User: The target is an SCP2 domain-containing protein from Bacillaceae: MTEIGEIFQRIGGKLKADPSLTKGLAAVYQFQFHDDGSVFQLILNGENSRIEKKEAESPQCTLVMTKEDFIRMTEGNLNGTKAFMSGRLKIKGDMGLALKLQDLFASFRKAANG

The starting nanobody is: QLQLVESGGGLVQAGGSLRLSCTASGFTDAMGWFRQGPGKEREFVASIFRSLNRIYYADSVKGRFTISRDNAKNTLYLQMNSLKSEDTAVYYCAAVRYDYYDGGEYHIYWGKGTRVTVSS

This is the structural model for those sequences.
């Protein structure tokens, strides 16, 4: 199991334990990792929110980044906005959803040892 | 091609203030400022997004710098107060616009920069 896979499983667990962490947001986020071409989806849909290790649904917001940068972002050690404005992070689709994702990750960090 | 023209740089004493401007030749989804000091990598300073009207600052400038924009004039501003010698840098305007021809992804455009020198 990759370190990325463990992080996504932890996020999935938090969403199952507390669906309100989505703050009513319904969206399909896709993460594409340069390192090995792997793809993960964070699907926000209230109590039905889930993680998929593939393109299971048509994404509205896709983030293209390295696994290292993703790990740093989930730890609060990489500012997503700074990474985007500097060109380290590419975004496809809805910018509003990308900005809301930063809020969501902050919520995940606060939710228990998050 | 989106064009960005910066102005407002100059020589100022420590503790002083300076206001930078950047005019874009067209619509932008977000704009921001970066800077590159002598012997340093280009670093993020501040950004402003149309989406959700979000503003972000680097920790090193919070409380001293204020970013704003005038949408009618396509102009971005950076008010720099309480300037320090470490603020000496070439300041670059950056803008982000949706690249319709590249599969719907956002691309960054850069200005040529304006020099700010803060003397002790």
């Amino acid at each position: 199991m990759t370190e990325i896979g463990e992080i996504f499983q932890r996020i999935g667990g938090k969403l199952k334990a507390d669906p309100s962490l989505t703050k009513g947001l319904a969206a399909v986020y896709q993460f594409q990792f340069h390192d090995d071409g792997s793809v993960f989806q964070l699907i926000l849909n209230g109590e039905n929110s889930r993680i998929e290790k593939k393109e299971a649904e048509s994404p509205q917001c896709t983030l293209v980044m390295t696994k290292e940068d993703f790990i740093r972002m989930t730890e609060g050690n990489l500012n997503g906005t700074k990474a985007f404005m500097s060109g380290r992070l590419k975004i496809k689709g809805d910018m509003g959803l990308a900005l809301k994702l930063q809020d969501l990750f902050a919520s995940f960090r606060k939710a228990a040892n998050g | 091609q989106l064009q960005l023209v910066e102005s407002g740089g100059g020589l100022v004493q420590a503790g002083g203030s300076l206001r930078l401007s950047c005019t874009a030749s067209g619509f932008t989804d977000a704009m921001g400022w970066f800077r590159q000091g002598p012997g340093k990598e280009r670093e993020f300073v501040a950004s402003i997004f149309r989406s959700l009207n979000r503003i972000y600052y680097a920790d090193s400038v919070k409380g001293r710098f204020t970013i704003s924009r005038d949408n009618a004039k396509n102009t971005l501003y950076l008010q720099m107060n309480s300037l320090k010698s470490e603020d000496t840098a070439v300041y670059y305007c950056a803008a982000v616009r949706y690249d319709y021809y590249d599969g719907g992804e956002y691309h960054i455009y850069w200005g040529k920069g304006t020099r700010v020198t803060v003397s002790s």

Where do they meet, numbering each chain sequentially?

Advisor: The binder covers a hydrophobic, helical patch formed by target Phe84, Met85, Met95 and Leu99, and reaches a strand and loop at target Ile91 to Gly93. All structures and outcomes here are computed, with no experiment behind them.

User: Rank the candidate with binder mutations p.Phe49Tyr and p.Gly104Ala against the start.

Advisor: The start is predicted to bind far more strongly and remains the working design. Binder Phe49 touches all four hydrophobic patch residues, while Gly104 grazes target Lys92. The candidate has no reliable placement, so contacts cannot show which mutation hurts.

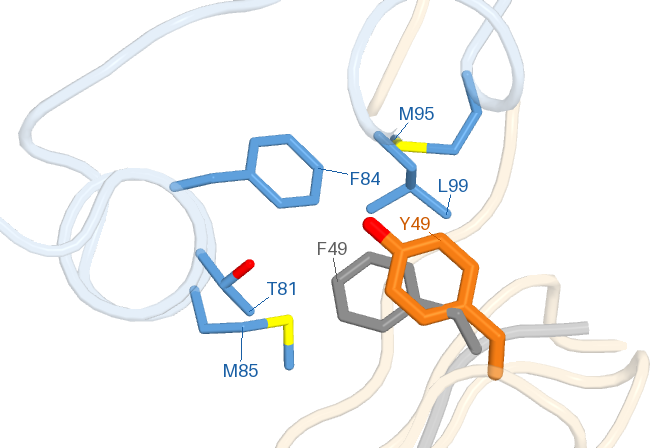
The p.Phe49Tyr mutation is overlaid on the earlier pose, old side chain gray and new orange, with target Phe84, Met85, Met95 and Leu99 in blue. Throughout, dashed lines are the polar contacts of just the one model drawn; a bond that most other predictions lack is treated as absent in the text.

User: Is the p.Tyr56Phe, p.Gly104Ser version a better binder?

Advisor: No, the predictions are on par. Either ring at binder position 56 rests on target Thr81 and Leu99, suggesting the hydroxyl adds little. Binder Ser104 only skims the target. Neither mutation is kept.

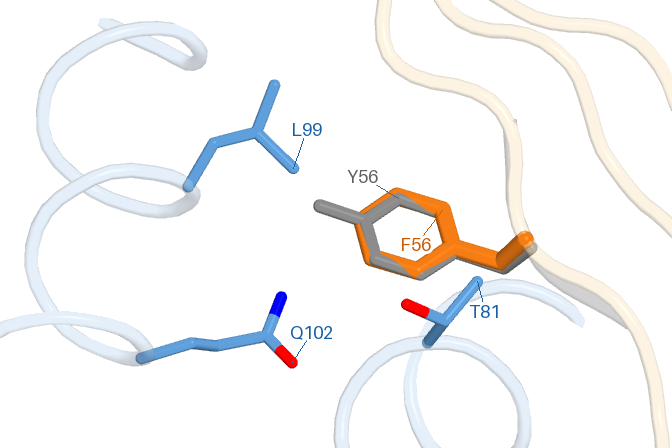
Here p.Tyr56Phe appears with target Thr81, Leu99 and Gln102.

User: Is p.Ser51Arg with p.Arg54Lys likely to gain or lose affinity?

Advisor: It is predicted to lose affinity. Binder Ser51 touches target Met95, and binder Arg54 meets target Leu99 and forms a salt bridge with Asp103. Neither replacement holds a contact, although lysine keeps the charge.

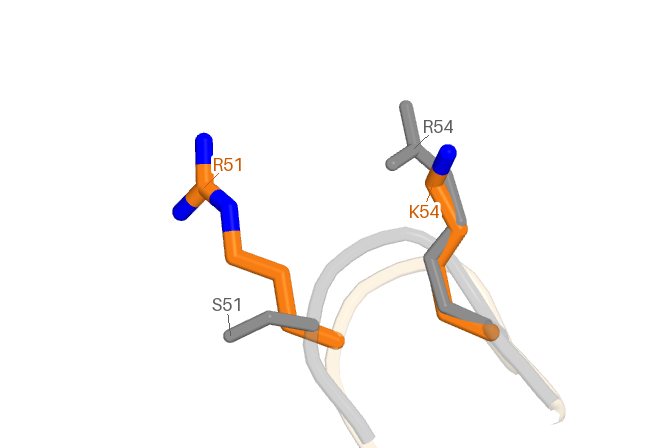
The old binder is overlaid on the new pose at p.Ser51Arg and p.Arg54Lys.

User: Would p.Phe49Leu with p.Tyr106Phe bind less well?

Advisor: Yes, far less well in the prediction. Binder Tyr106 lies against target Phe84, Ile91 and Met95 and hydrogen-bonds to the target backbone. The candidate removes its hydroxyl and the ring of binder Phe49. Either could matter, but no dependable pose emerges.

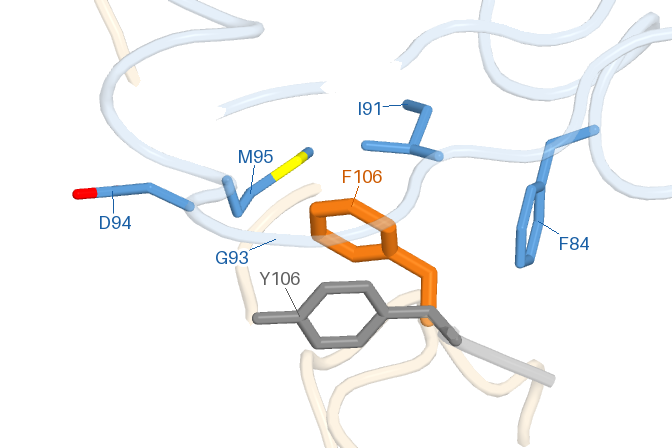
Target Phe84, Ile91, Gly93 and Met95 surround p.Tyr106Phe.

User: Does p.Tyr98Lys with p.Glu105Ile improve binding?

Advisor: Yes, predicted binding improves greatly, making this the working design. Where binder Tyr98 hardly reaches target Gly93, lysine packs against it and hydrogen-bonds to its backbone, plausibly because a flexible donor reaches the loop more easily. Binder Ile105 gives up glutamate's salt bridge to target Lys90 and touches the target only lightly. The gain belongs to the pair.

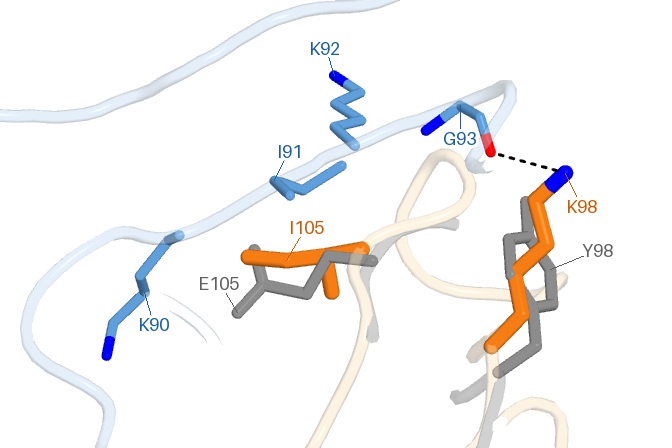
Both p.Tyr98Lys and p.Glu105Ile appear beside target Lys90 to Gly93.

User: Which ranks higher, p.Ser51Ala with p.Gly103Ser or the working design?

Advisor: Neither; they are predicted to be equivalent, so nothing carries forward. Binder Ala51 keeps serine's contact with target Met95, and binder position 103 still just brushes target Lys92.

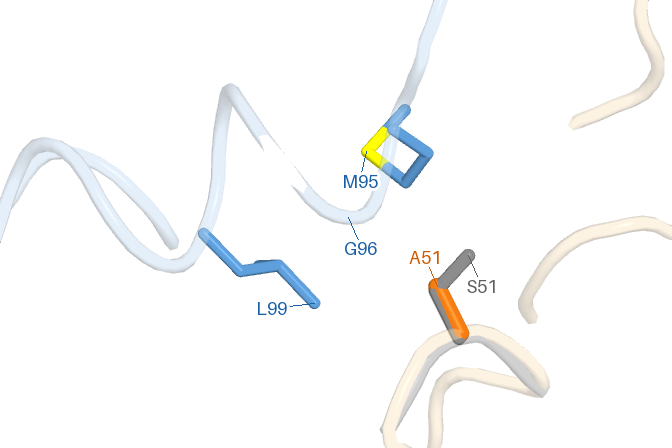
Here p.Ser51Ala appears with target Met95, Gly96 and Leu99.

User: Does p.Phe49Leu with p.Ile108Tyr make a better binder?

Advisor: No, a much poorer one is predicted. Binder Leu49 keeps target Met95 and Leu99 but loses Thr81, Phe84 and Met85, suggesting leucine cannot span the patch. Binder Tyr108 adds packing and a hydrogen bond to target Phe84's backbone, though its bulk may also carry a cost.

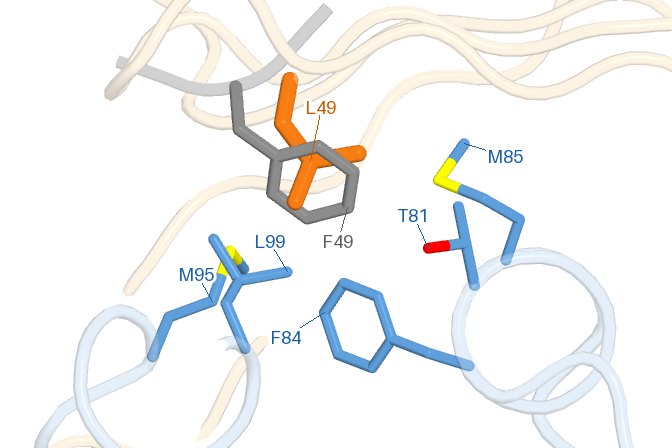
Target Thr81, Phe84, Met85, Met95 and Leu99 frame p.Phe49Leu.

User: Assess the affinity of p.Gly103Ala with p.Gly104Asp.

Advisor: A large loss is expected. In the working design, binder Gly104 shares a backbone hydrogen bond with target Gly93. The candidate sits differently, its Asp104 bonding to target Asn79 instead. Replacing both glycines may disfavor the loop shape that fits here.

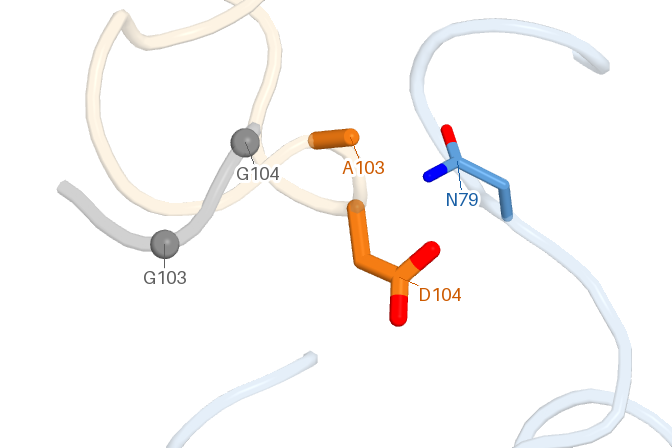
The old binder is overlaid on the new pose, showing p.Gly103Ala, p.Gly104Asp and target Asn79.

User: Would p.Met31Trp with p.Ile108Val bind less well?

Advisor: Yes, computed binding is far weaker. Both binder positions keep their contact with target Met85, marginal for position 31. Binder Ser51 loses target Met95, but the contacts do not explain so large a drop.

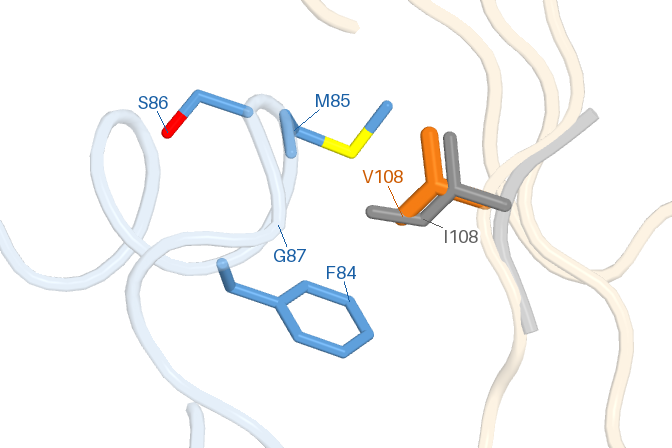
Here p.Ile108Val appears beside target Phe84 to Gly87.

User: Is binding improved by p.Phe49Met with p.Arg54Val?

Advisor: No, predicted binding declines sharply, and the candidate cannot be placed with confidence. Methionine lacks the broad ring that covers the patch, and valine cannot form a salt bridge with target Asp103. Both losses may contribute.

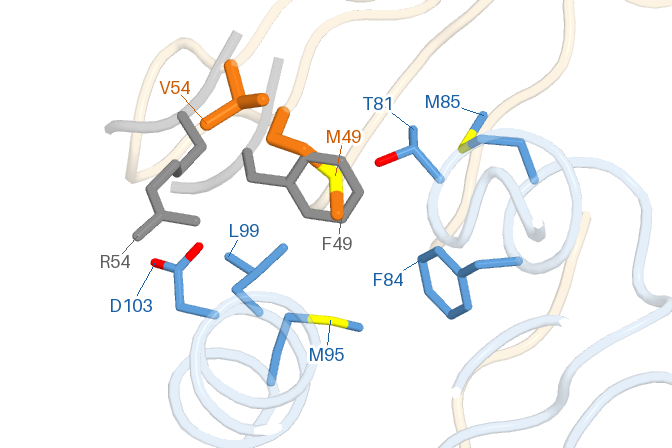
Both p.Phe49Met and p.Arg54Val appear with target Phe84, Met95, Leu99 and Asp103.

User: Rank p.Gly103Glu with p.Tyr106Arg against the working design.

Advisor: The working design is modelled as far stronger. Binder Glu103 gains a salt bridge to target Lys92, but binder Arg106 loses tyrosine's packing against target Ile91. Binder Lys98 and Gly104 also lose their hydrogen bonds to target Gly93. One new charge pair apparently cannot replace that fit.

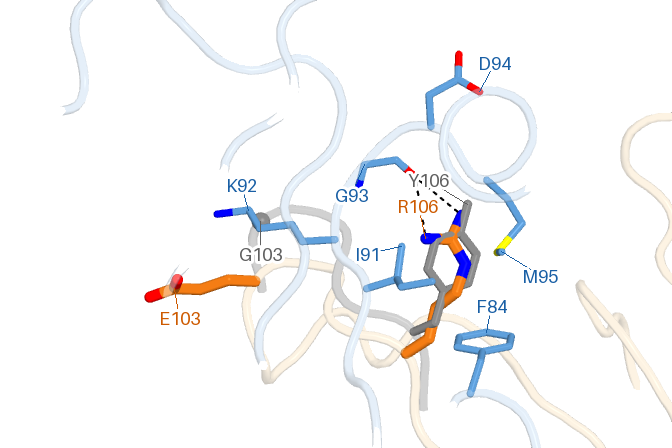
Target Phe84, Ile91, Lys92 and Gly93 accompany p.Gly103Glu and p.Tyr106Arg.

User: Is the p.Phe49Tyr, p.Ser51Ile candidate a better binder?

Advisor: No, it is predicted to be poorer. Binder Tyr49 hydrogen-bonds to target Thr81 but leaves Met85, while binder Ile51 adds contact with target Gly96. Binder Tyr106 loses a hydrogen bond to target Met95's backbone, so the added bulk may disturb its neighbors.

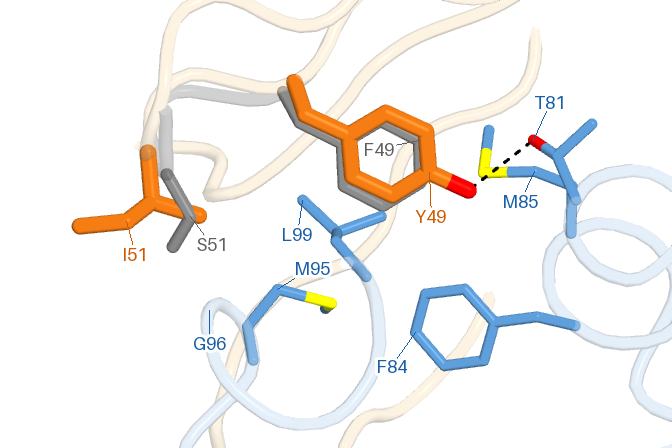
Both p.Phe49Tyr and p.Ser51Ile appear with target Thr81, Met85, Met95 and Gly96.

User: Would p.Ser51Arg with p.Tyr101Ser gain or lose affinity?

Advisor: It is expected to lose affinity. Binder Arg51 keeps target Met95 and adds Gly96 and a salt bridge to Asp94, while binder position 101 has no stable contact either way. These contacts leave the decline unexplained.

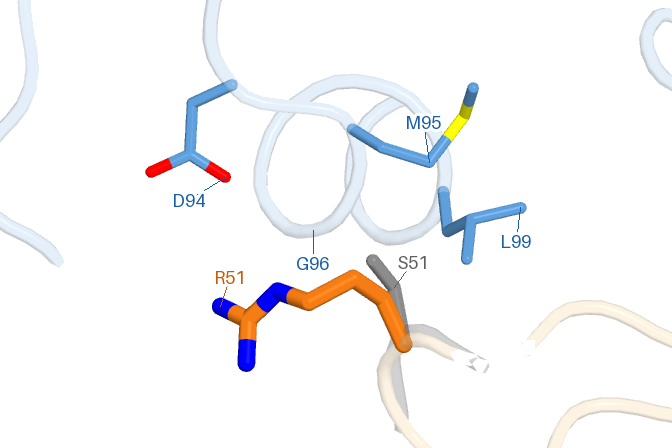
Target Asp94, Met95 and Gly96 are drawn beside p.Ser51Arg.

User: Would p.Ser51Ala with p.Val96Ala bind less well?

Advisor: No, it is predicted to bind better and becomes the working design. Binder Ala51 still touches target Met95. Binder Ala96 keeps target Phe84 and releases Met85, while binder Ile108 and Trp110 newly reach target Phe84 and Ser86, respectively. Trimming valine may let the surfaces settle closer, although neither mutation is tested alone.

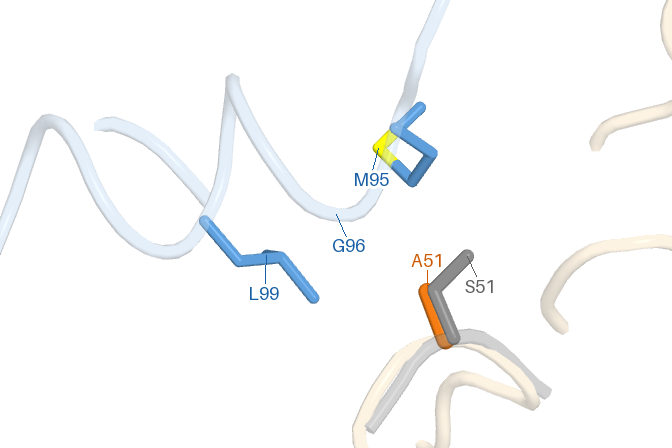
Target Met95, Gly96 and Leu99 frame p.Ser51Ala.

User: Does p.Gly32Met with p.Leu52Met improve on that?

Advisor: No, modelled binding falls steeply. Binder Met32 presses on target Phe84 and Met85, where glycine makes almost no contact, and binder Met52 adds target Leu99. However, binder Phe49 loses target Phe84 and binder Phe34 loses target Ser86, suggesting that new packing displaces old.

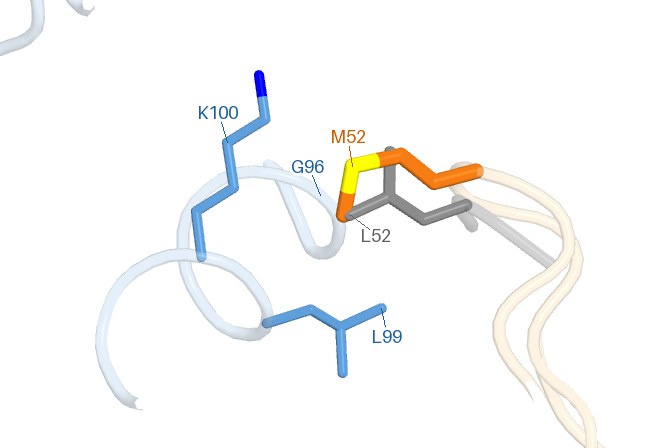
Here p.Leu52Met appears with target Gly96, Leu99 and Lys100.

User: Which binds more strongly, p.Ala96Leu with p.Gly103Asp or the working design?

Advisor: The working design, by a wide predicted margin. Binder Leu96 reaches target Met85 and binder Asp103 forms a salt bridge with target Lys92, but the recently gained contacts of binder Ile108 and Trp110 disappear. That fits limited room at binder position 96, without proving it.

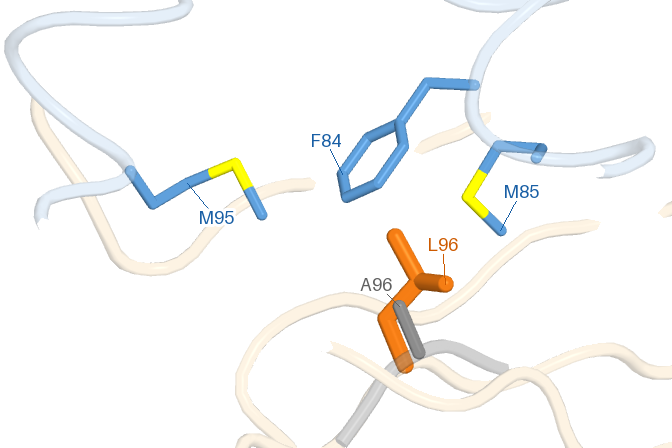
Target Phe84, Met85 and Met95 surround p.Ala96Leu.

User: Is the p.Phe49Tyr, p.Tyr56His version a better binder?

Advisor: No, it is computed to be on par and is not kept. Binder Tyr49 again trades target Met85 for a hydrogen bond to Thr81, and binder His56 keeps target Thr81 but loses Leu99. New hydrogen bonds from binder Ser47 and Arg54 may offset the lost packing.

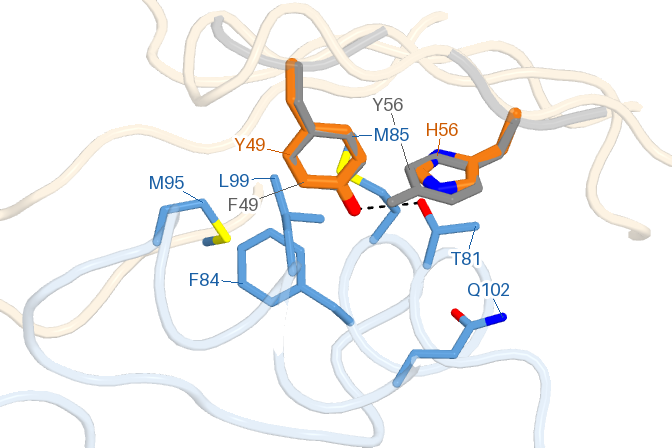
Both p.Phe49Tyr and p.Tyr56His appear with target Thr81, Met85 and Leu99.

User: Which design is best overall?

Advisor: The one carrying p.Ser51Ala, p.Val96Ala, p.Tyr98Lys and p.Glu105Ile, which has a confidently modelled interface and is predicted to bind far better than the start: QLQLVESGGGLVQAGGSLRLSCTASGFTDAMGWFRQGPGKEREFVASIFRALNRIYYADSVKGRFTISRDNAKNTLYLQMNSLKSEDTAVYYCAAARKDYYDGGIYHIYWGKGTRVTVSS

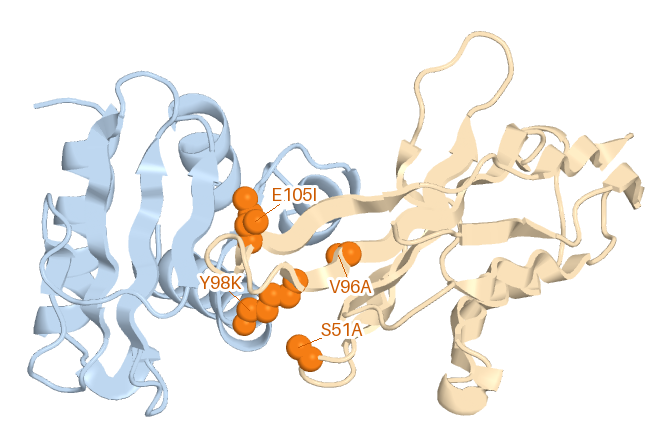
The whole complex shows the target in pale blue, the binder in pale orange and the changed side chains as orange spheres.

User: What does this target want from a binder?

Advisor: The predictions favor aromatic rings on the hydrophobic patch: binder Phe49 at its center, Tyr106 by the target strand, and tyrosine or phenylalanine at 56. Tyrosine at binder position 49 is tolerated in only one of its pairings.

Around that core, they favor hydrogen bonds from binder Lys98, Gly104 and Tyr106 to the target backbone at Ile91 and Gly93, with binder Ile105 beside target Lys92 and binder Arg54 paired with target Asp103. Small side chains suit binder positions 51 and 96.

They disfavor removing the central rings, adding bulk at binder positions 32, 51 or 96, and replacing both glycines at 103 and 104. Extra salt bridges at the rim do not rescue the candidates that carry them. Because the mutations come in pairs, each single-position preference remains an inference.